# A helical minibinder against a Gilvimarinus cupin

The target is a cupin domain-containing protein from Gilvimarinus, and the sequence used may be one domain of it. The site spans several strands and neighbouring loops, where acidic side chains lie among aromatic and aliphatic ones. All structures and binding effects described here came from computation rather than experiment.

Target sequence: MSFHVIMSKVQNCSILTRSGEPETVEIGVVGWTLQTMNDSGVSLLVLRAEPEADYFAMHTSDEAWLAYVIKGCATLIAGSEPDDITDGIDCYAGDFITFDASTPHAWQTDGHSFEVVLAKLAA

Starting binder, 88 residues: GETRVDKYARRVNRVVARVRRQLKKRPELSDEEALRHYQAAKAELARELAGKLSARNERLLLDRVDSGARAFARSQAEDRRARARGGR

Folding the sequences together gives this model.
């Protein structure tokens, strides 16, 4: 009979914990905030914008990301270069978006609040 | 170094935000009336941007006004649903 072993582990178990606190990172764009959380090999970012947030100009990331829009909406602007827009994708709460590494992109809120979580994808 | 695309994208962003603020103050307007306000702003931006960017960049930036209009309509529909649930 091995059921008492399960109870013993639950009594002294630390497998159910609240997550740590995320770190806020200044990104230098008015109306935008970035929080990061890295734990157990998983990297998450939460990017938030106020309705009056400035245009988040073209930039790249060395990593690939999967994004999920938590709240509001924004336009994801993609380009091949900083001055060459190739596409624009409207992003709404509930949408999933993927980014290849080194893809130039920008965010435009269009006057709406916006919140997105991004998970780093494995290489 | 701000690029020309970034400059005009910021300008479009500010115009769309302004239109949204103005429409939020006018809840009596229909969705169709609200759309006409965005279309008028798009027309003004089109004149302002004429000849300033490649044809592709200009089209894609002006399309952002349409995105703002769709987002506003979606936000209003969500507000109506929330009021219906809260008013039970």
């Amino acid at each position: 009979m091995s059921f008492h072993v399960i109870m013993s582990k639950v009594q002294n178990c630390s497998i159910l914990t609240r997550s740590g606190e995320p770190e806020t990172v200044e990104i230098g764009v008015v109306g935008w905030t970035l929080q990061t959380m890295n734990d157990s090999g998983v990297s998450l970012l939460v990017l938030r914008a106020e309705p009056e947030a400035d245009y988040f100009a073209m930039h790249t990331s060395d990593e690939a990301w999967l994004a999920y829009v938590i709240k509001g909406c924004a336009t994801l602007i993609a380009g091949s270069e900083p001055d060459d827009i190739t596409d624009g994708i409207d992003c709404y709460a509930g949408d999933f978006i993927t980014f290849d590494a080194s893809t130039p992109h920008a965010w435009q809120t269009d006057g709406h609040s916006f919140e997105v979580v991004l998970a780093k994808l494995a290489a | 170094g701000e690029t020309r695309v970034d400059k005009y994208a910021r300008r479009v962003n500010r115009v769309v935000a302004r239109v949204r603020r103005q429409l939020k103050k006018r809840p009596e307007l229909s969705d169709e009336e609200a759309l006409r306000h965005y279309q008028a702003a798009k027309a003004e931006l089109a004149r302002e941007l004429a000849g300033k960017l490649s044809a592709r960049n200009e089209r894609l930036l002006l399309d952002r006004v349409d995105s703002g209009a769709r987002a506003f309509a979606r936000s209003q529909a969500e507000d109506r649903r929330a009021r219906a649930r809260g008013g039970r």

The binder's first helix began against target loop residues E52 to A57 and the stretch from Q108 to H112. Its third helix ran along target I85 and T86 towards D90 and Y92. Each design added mutations to the template, meaning the best design up to that point, and was compared with it.

## The Y55 loop and the D84–T86 strand

D6→N/R20→H improved predicted binding and became the template. In the first helix, N6 kept the aspartate's hydrogen bond to target Y55 and its packing on Y55 and A57, and added a hydrogen bond to the target M58 backbone. The shorter H20 still lay against target G111 and H112 but lost the arginine's hydrogen bonds to them. This design alone could not separate the two effects.

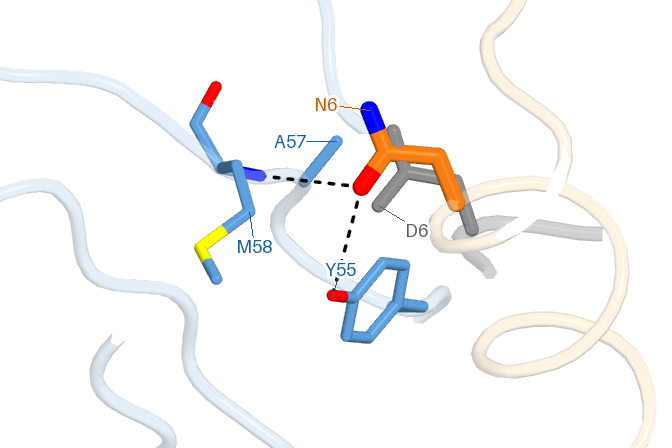
D6→N beside target Y55, A57 and M58, with the old side chain gray, the new one orange and target residues blue. Throughout, dashed lines are the polar contacts of just the one model drawn; only those that persist from model to model count as bonds in the text.

A17→L/R56→W scored far below the template, and no reliable complex was predicted. Binder A17 had only grazed the target, whereas R56, in the third helix, had formed a salt bridge with target D84. Replacing that charge with a bulky indole was a plausible cause, though the leucine could have contributed.

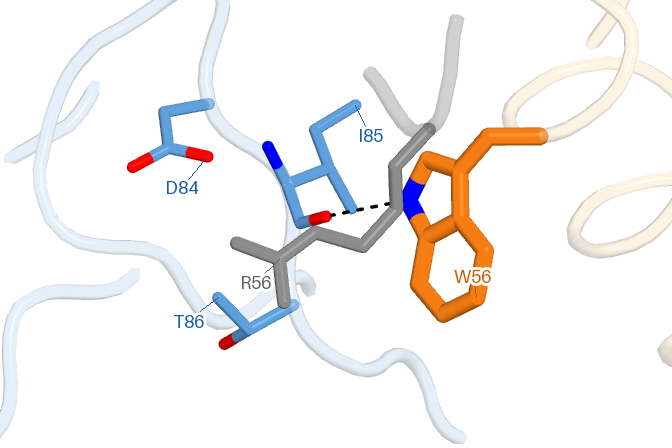
R56→W with target D84, I85 and T86.

N6→D, a reversion, was expected to help and was carried forward. Aspartate kept the hydrogen bonds to target Y55 and the M58 backbone and also packed on M58. A carboxylate is a strong hydrogen-bond acceptor, which may suit this loop better than an amide. The new template differed from the start only by R20→H, so the earlier gain could be traced to the histidine, although its contacts did not explain why.

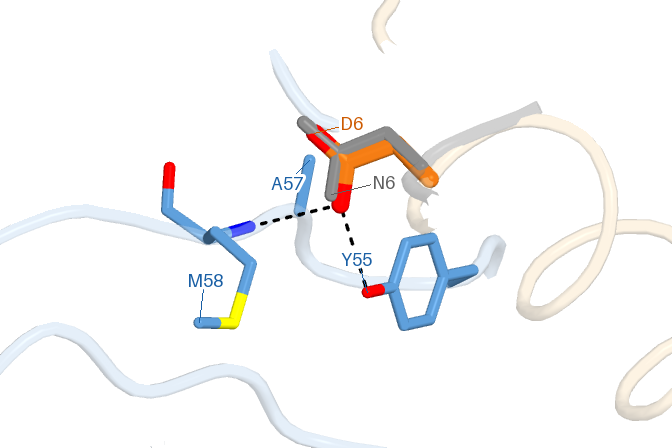
N6→D with target Y55, A57 and M58.

With N57→S/L60→I, both in the third helix, predicted binding was improved again, and the pair joined the template. Binder S57 made the same hydrogen bonds as asparagine, to target D84 and the I85 backbone, using a smaller side chain. I60 kept the packing on target I85 and T86 and extended it to D87. The helix may have settled more snugly along the strand, but neither mutation was tested alone.

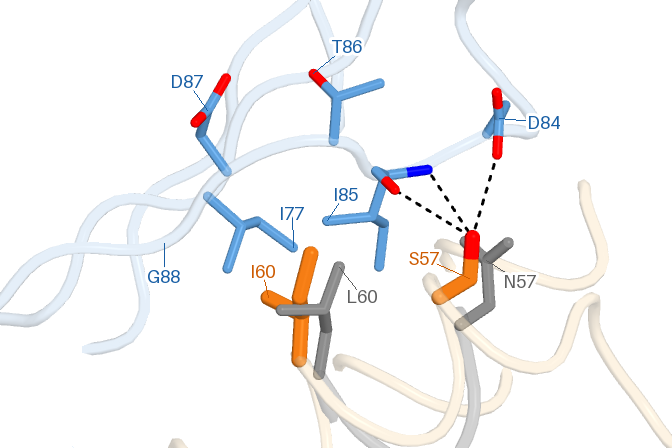
N57→S and L60→I along target D84 to G88, with I77 also drawn.

## The first helix and the flanking D90 contact

A9→S/A17→L left predicted binding essentially unchanged, and the template stayed. S9 gained a hydrogen bond to target Y55 but lost the one from alanine's backbone to target Q108. L17 reached target E52 as well as D110, while binder N13 lost contacts with target Y55 and D110. Gains and losses may have cancelled. Since leucine was tolerated here, R56→W became the likelier cause of the earlier loss of a reliable complex.

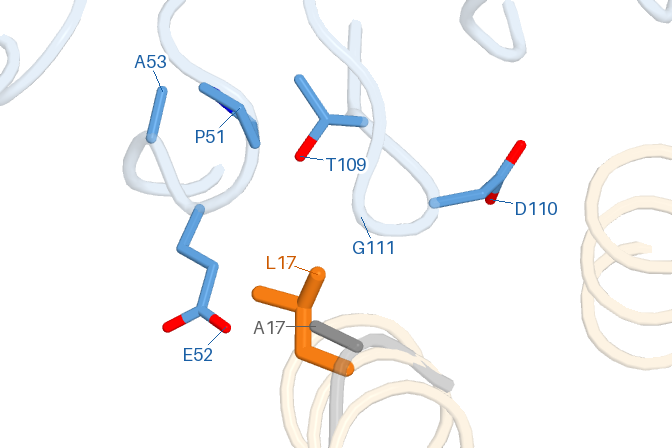
A17→L between target P51 to A53 and T109 to G111.

D6→N/V16→T/S75→E was expected to hurt considerably. N6 held on to target Y55 and A57 but lost both contacts with M58. T16 packed on target D110 as valine had, and binder E75 only brushed target H112. Asparagine had already fared worse than aspartate at position 6, though the extra negative charge facing an acidic target may have added to the drop.

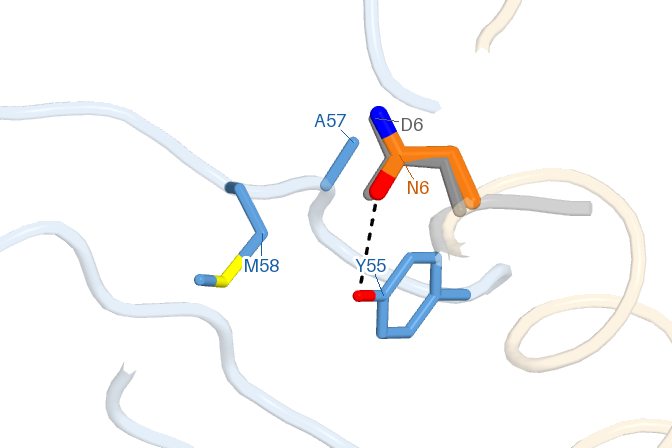
D6→N with target Y55, A57 and M58.

For R10→P/N13→S, predicted binding was sharply reduced, with no dependable placement of the binder. R10 had rested on target Y55, and N13 had hydrogen-bonded to the backbone of target T109 and D110. Proline lacks the amide hydrogen a helix needs and probably distorted this one, while serine would have shortened the reach to the target backbone.

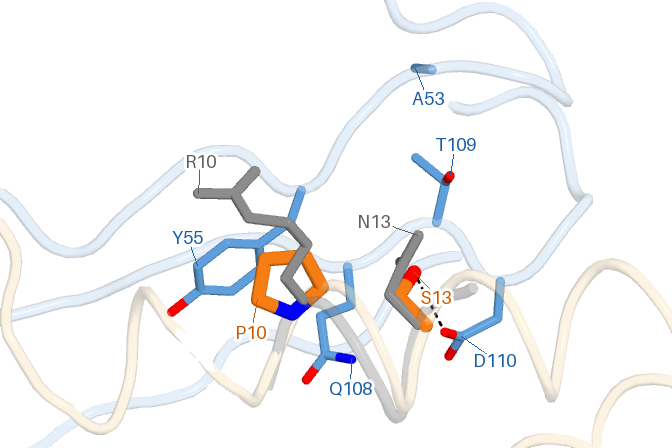
R10→P and N13→S with target A53, Y55 and Q108 to D110.

R10→D/R70→L scored below the template. D10 still packed on target Y55, but it put a negative charge near target D54. In the third helix, L70 gave up the salt bridge to target D90 for a marginal contact with Y92. Both mutations removed positive charge opposite an acidic surface, so either could have been responsible.

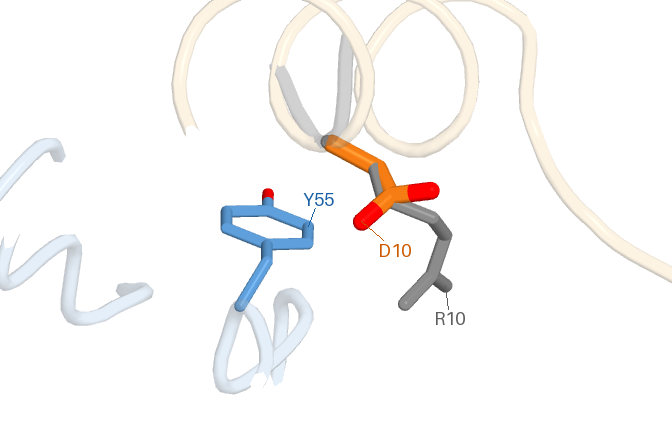
R10→D with target Y55.

D6→V/A9→F was expected to hurt badly, and the binder could not be placed with confidence. Valine could not make the side-chain hydrogen bonds of D6 to the target Y55 loop. Phenylalanine brought a large ring to where binder A9 had sat close against target Y55 and Q108, probably crowding them.

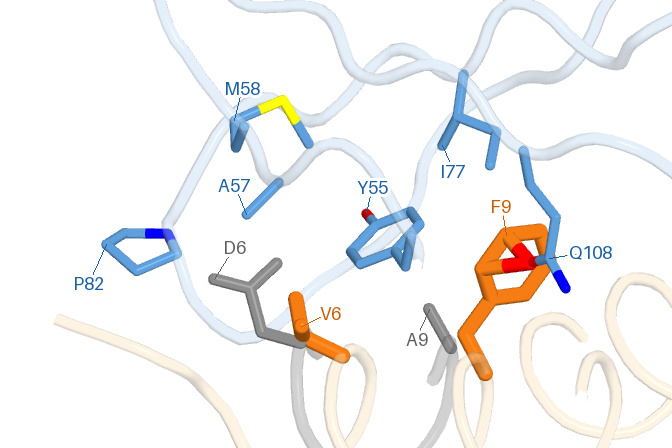
D6→V and A9→F among target Y55, A57, M58, I77, P82 and Q108.

## The I85 patch and the region around Q108

R56→N/S57→V fell far below the template in score and gave no trustworthy complex. Binder R56 and S57 had each bonded to both target D84 and the I85 backbone. Asparagine lacks arginine's charge and reach, and valine has no hydroxyl, so together they probably dismantled this polar attachment to the strand.

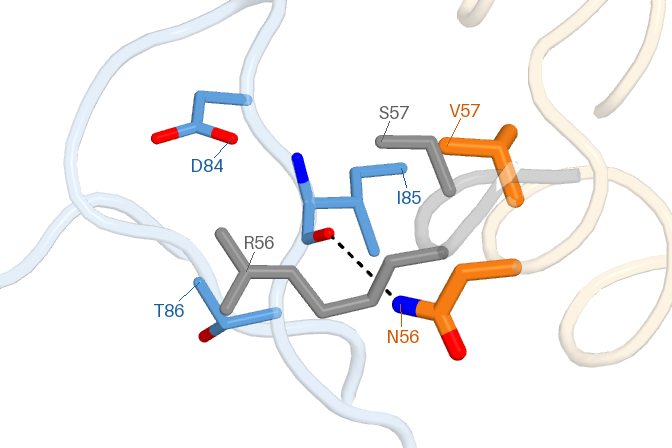
R56→N and S57→V with target D84, I85 and T86.

Predicted binding was greatly reduced by I60→V/L61→V. V60 still touched target I85, T86 and D87, but V61 scarcely reached I85, and binder S57 lost its packing there too. Each mutation removed just one carbon, which suggested that the hydrophobic cover over target I85 needed to be full. Valine's weak preference for helices may also have mattered.

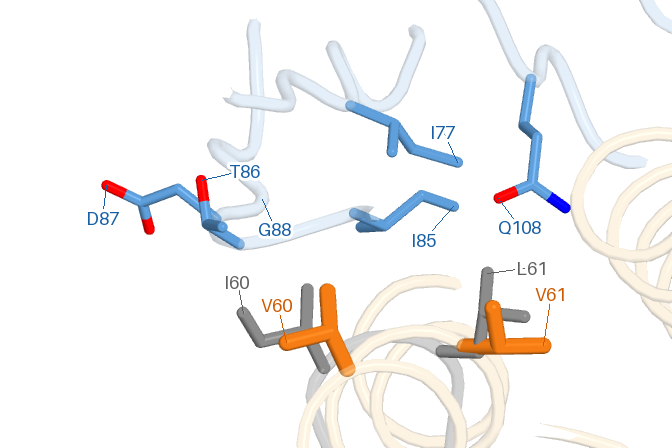
I60→V and L61→V with target I77, I85 to G88 and Q108.

V12→D/R64→H/R74→L scored above the template and replaced it. In the first helix, D12 turned valine's glancing contact into a hydrogen bond with target Q108. In the third, H64 kept the packing on target T75, exchanged I77 and G88 for Q108, and hydrogen-bonded to the target T109 backbone. L74 lay on target Y92 as arginine had. The new polar contacts around Q108 and T109 offered a plausible explanation, but no single mutation could be credited.

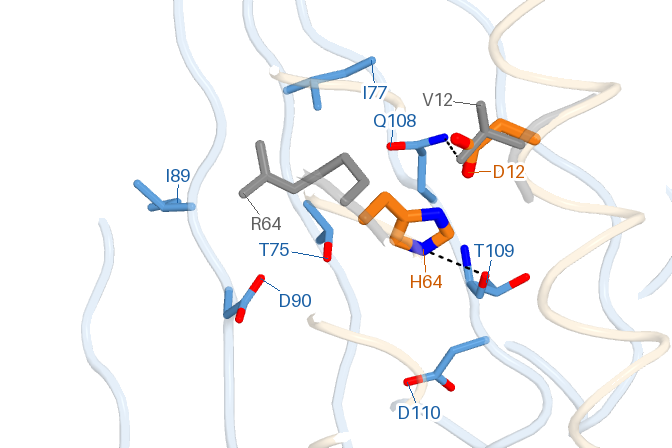
V12→D and R64→H with target T75, I77, I89, D90 and Q108 to D110.

D6→A/D12→I was expected to do substantial harm, and no convincing bound arrangement emerged. The pair removed two carboxylates from the first helix, one bonded to target Y55 and M58, the other to target Q108. Neither nonpolar replacement could supply those side-chain hydrogen bonds.

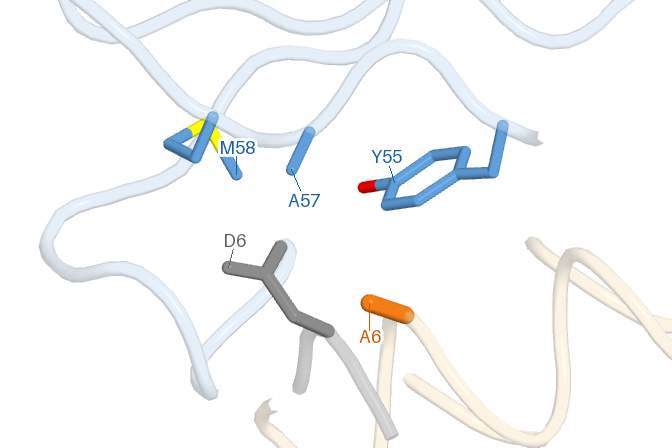
D6→A with target Y55, A57 and M58.

## Between the Y55 loop and the Q108–H112 stretch

V5→N/D6→L strongly reduced predicted binding. Binder V5 had packed across target M58, D83, D84 and I85, whereas N5 contacted only D83, with a hydrogen bond to its backbone. L6 kept some packing on target Y55 but made no hydrogen bonds. Putting the polar residue first and the hydrophobic one second apparently mismatched this surface.

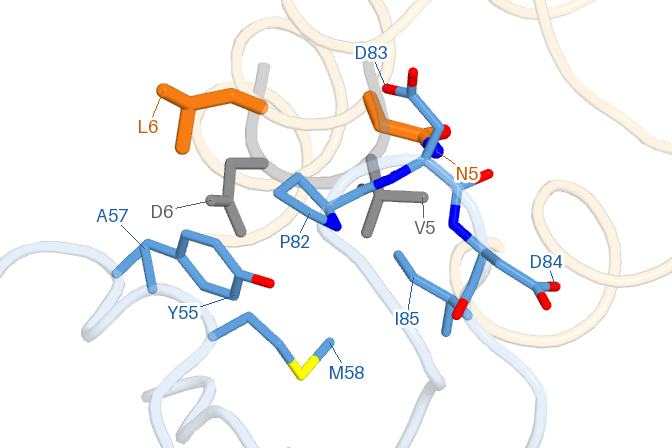
V5→N and D6→L with target Y55, A57, M58 and P82 to I85.

On its own, D6→I scored far below the template. Isoleucine hardly met target Y55 and lost all the aspartate's contacts with A57 and M58. Farther away, the salt bridge between binder R56 and target D84 also disappeared. This suggested that the hydrogen bonds of D6 helped position the whole binder.

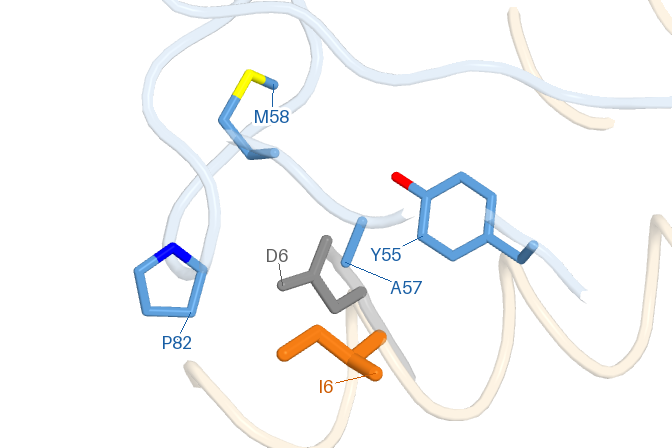
D6→I with target Y55, A57, M58 and P82.

N13→S/H64→R/D79→E was expected to hurt. S13 hydrogen-bonded to target D110 but lost asparagine's bonds to T109 and its packing on Y55. R64 gained hydrogen bonds to target T75 and Q108 and a salt bridge to D110, while giving up the T109 backbone. Binder position 79 had no lasting target contact either way. Losing the hold on target T109 from both helices may have outweighed the new bonds.

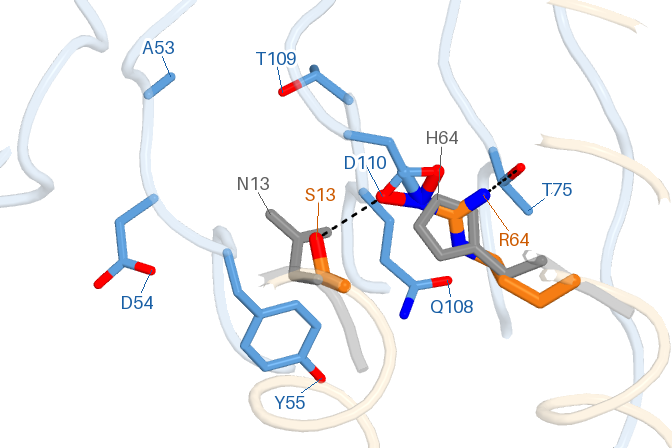
N13→S and H64→R with target A53 to Y55, T75 and Q108 to D110.

A9→V alone reduced predicted binding by a wide margin. Valine packed on target Y55, I77 and Q108, more neighbours than alanine had, but the backbone hydrogen bond to Q108 was lost. Binder A71 and S75 also lost their hydrogen bonds to target H112. The branched side chain probably wedged the helix away from a surface that left room only for something small.

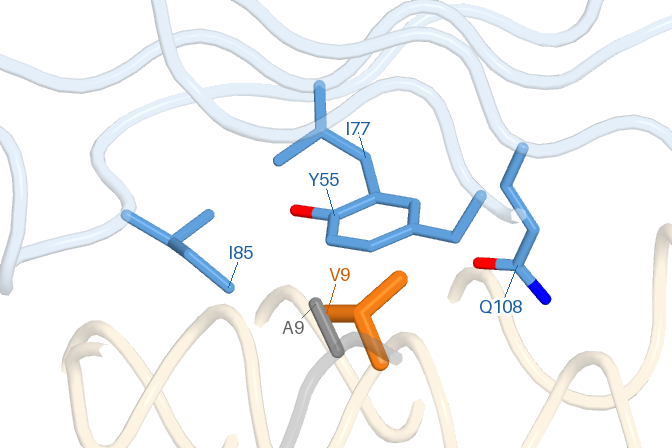
A9→V with target Y55, I77, I85 and Q108.

R10→Q scored below the template. Glutamine preserved the packing on target Y55 but could not keep the salt bridge to target D54. Together with the earlier aspartate variant, this suggested that positive charge was useful at binder position 10.

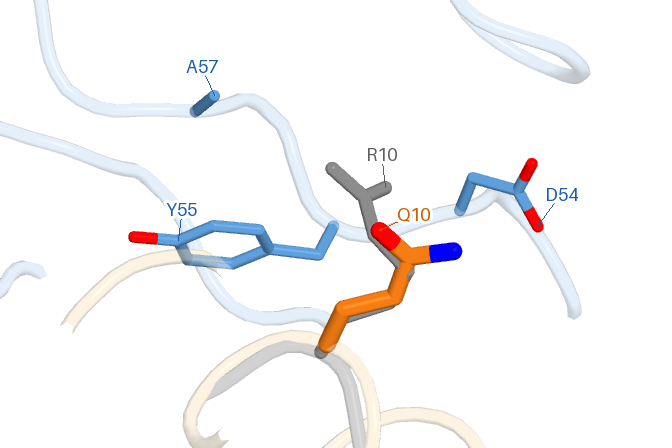
R10→Q with target D54, Y55 and A57.

N13→Q/S57→G was expected to hurt severely and yielded no credible complex. Glutamine's extra carbon may have carried the amide past the hydrogen bonds N13 made with target T109. Glycine removed the hydroxyl that binder S57 offered to the target D84–I85 strand, and may have loosened the third helix. The two effects could not be told apart.

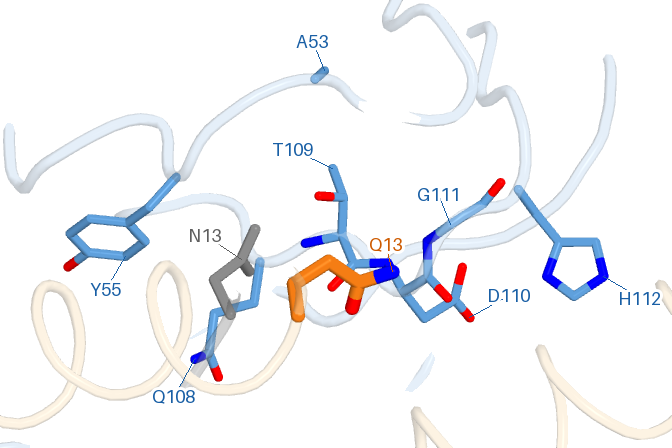
N13→Q laid onto the template's pose, with target A53, Y55 and Q108 to H112.

## The interface as a whole

The best design carried V12→D/R20→H/N57→S/L60→I/R64→H/R74→L. Its predicted binding was far better than that of the start, and its interface was modelled with confidence.

Final binder: GETRVDKYARRDNRVVARVHRQLKKRPELSDEEALRHYQAAKAELARELAGKLSARSERILLDHVDSGARAFALSQAEDRRARARGGR

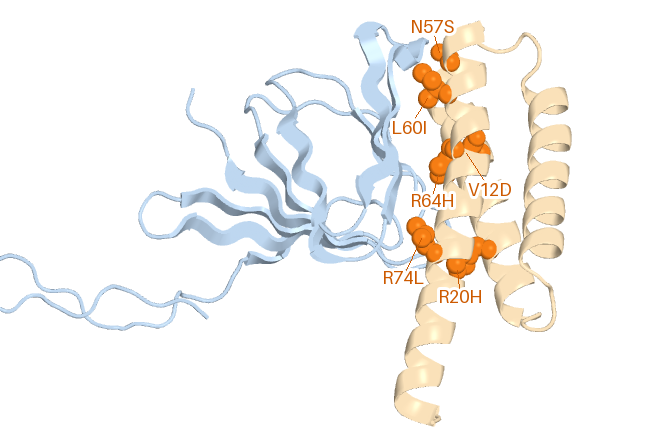
The final complex, with the target pale blue, the binder pale orange and side chains that differ from the start as orange spheres.

In the first helix, the predictions favored aspartate at binder position 6, hydrogen-bonded to target Y55 and the M58 backbone. They also favored a small residue at 9, arginine at 10 opposite target D54, and histidine over arginine at 20. Single changes supported each of these preferences. Combined mutations pointed less firmly to valine at 5, aspartate at 12 for target Q108, and asparagine at 13 for target T109.

In the third helix, where all the evidence came from combined mutations, the predictions favored arginine at 56 and serine at 57 against target D84 and the I85 backbone. Isoleucine at 60 and leucine at 61 covered target I85, histidine at 64 met target Q108 and T109, and arginine at 70 paired with target D90.

The predictions argued against nonpolar residues at binder position 6, bulk at 9, proline within the first helix, shorter side chains over target I85, and removing the arginines at 10, 56 and 70. Overall, they favored closely fitted side chains that preserved hydrogen bonds to the target backbone.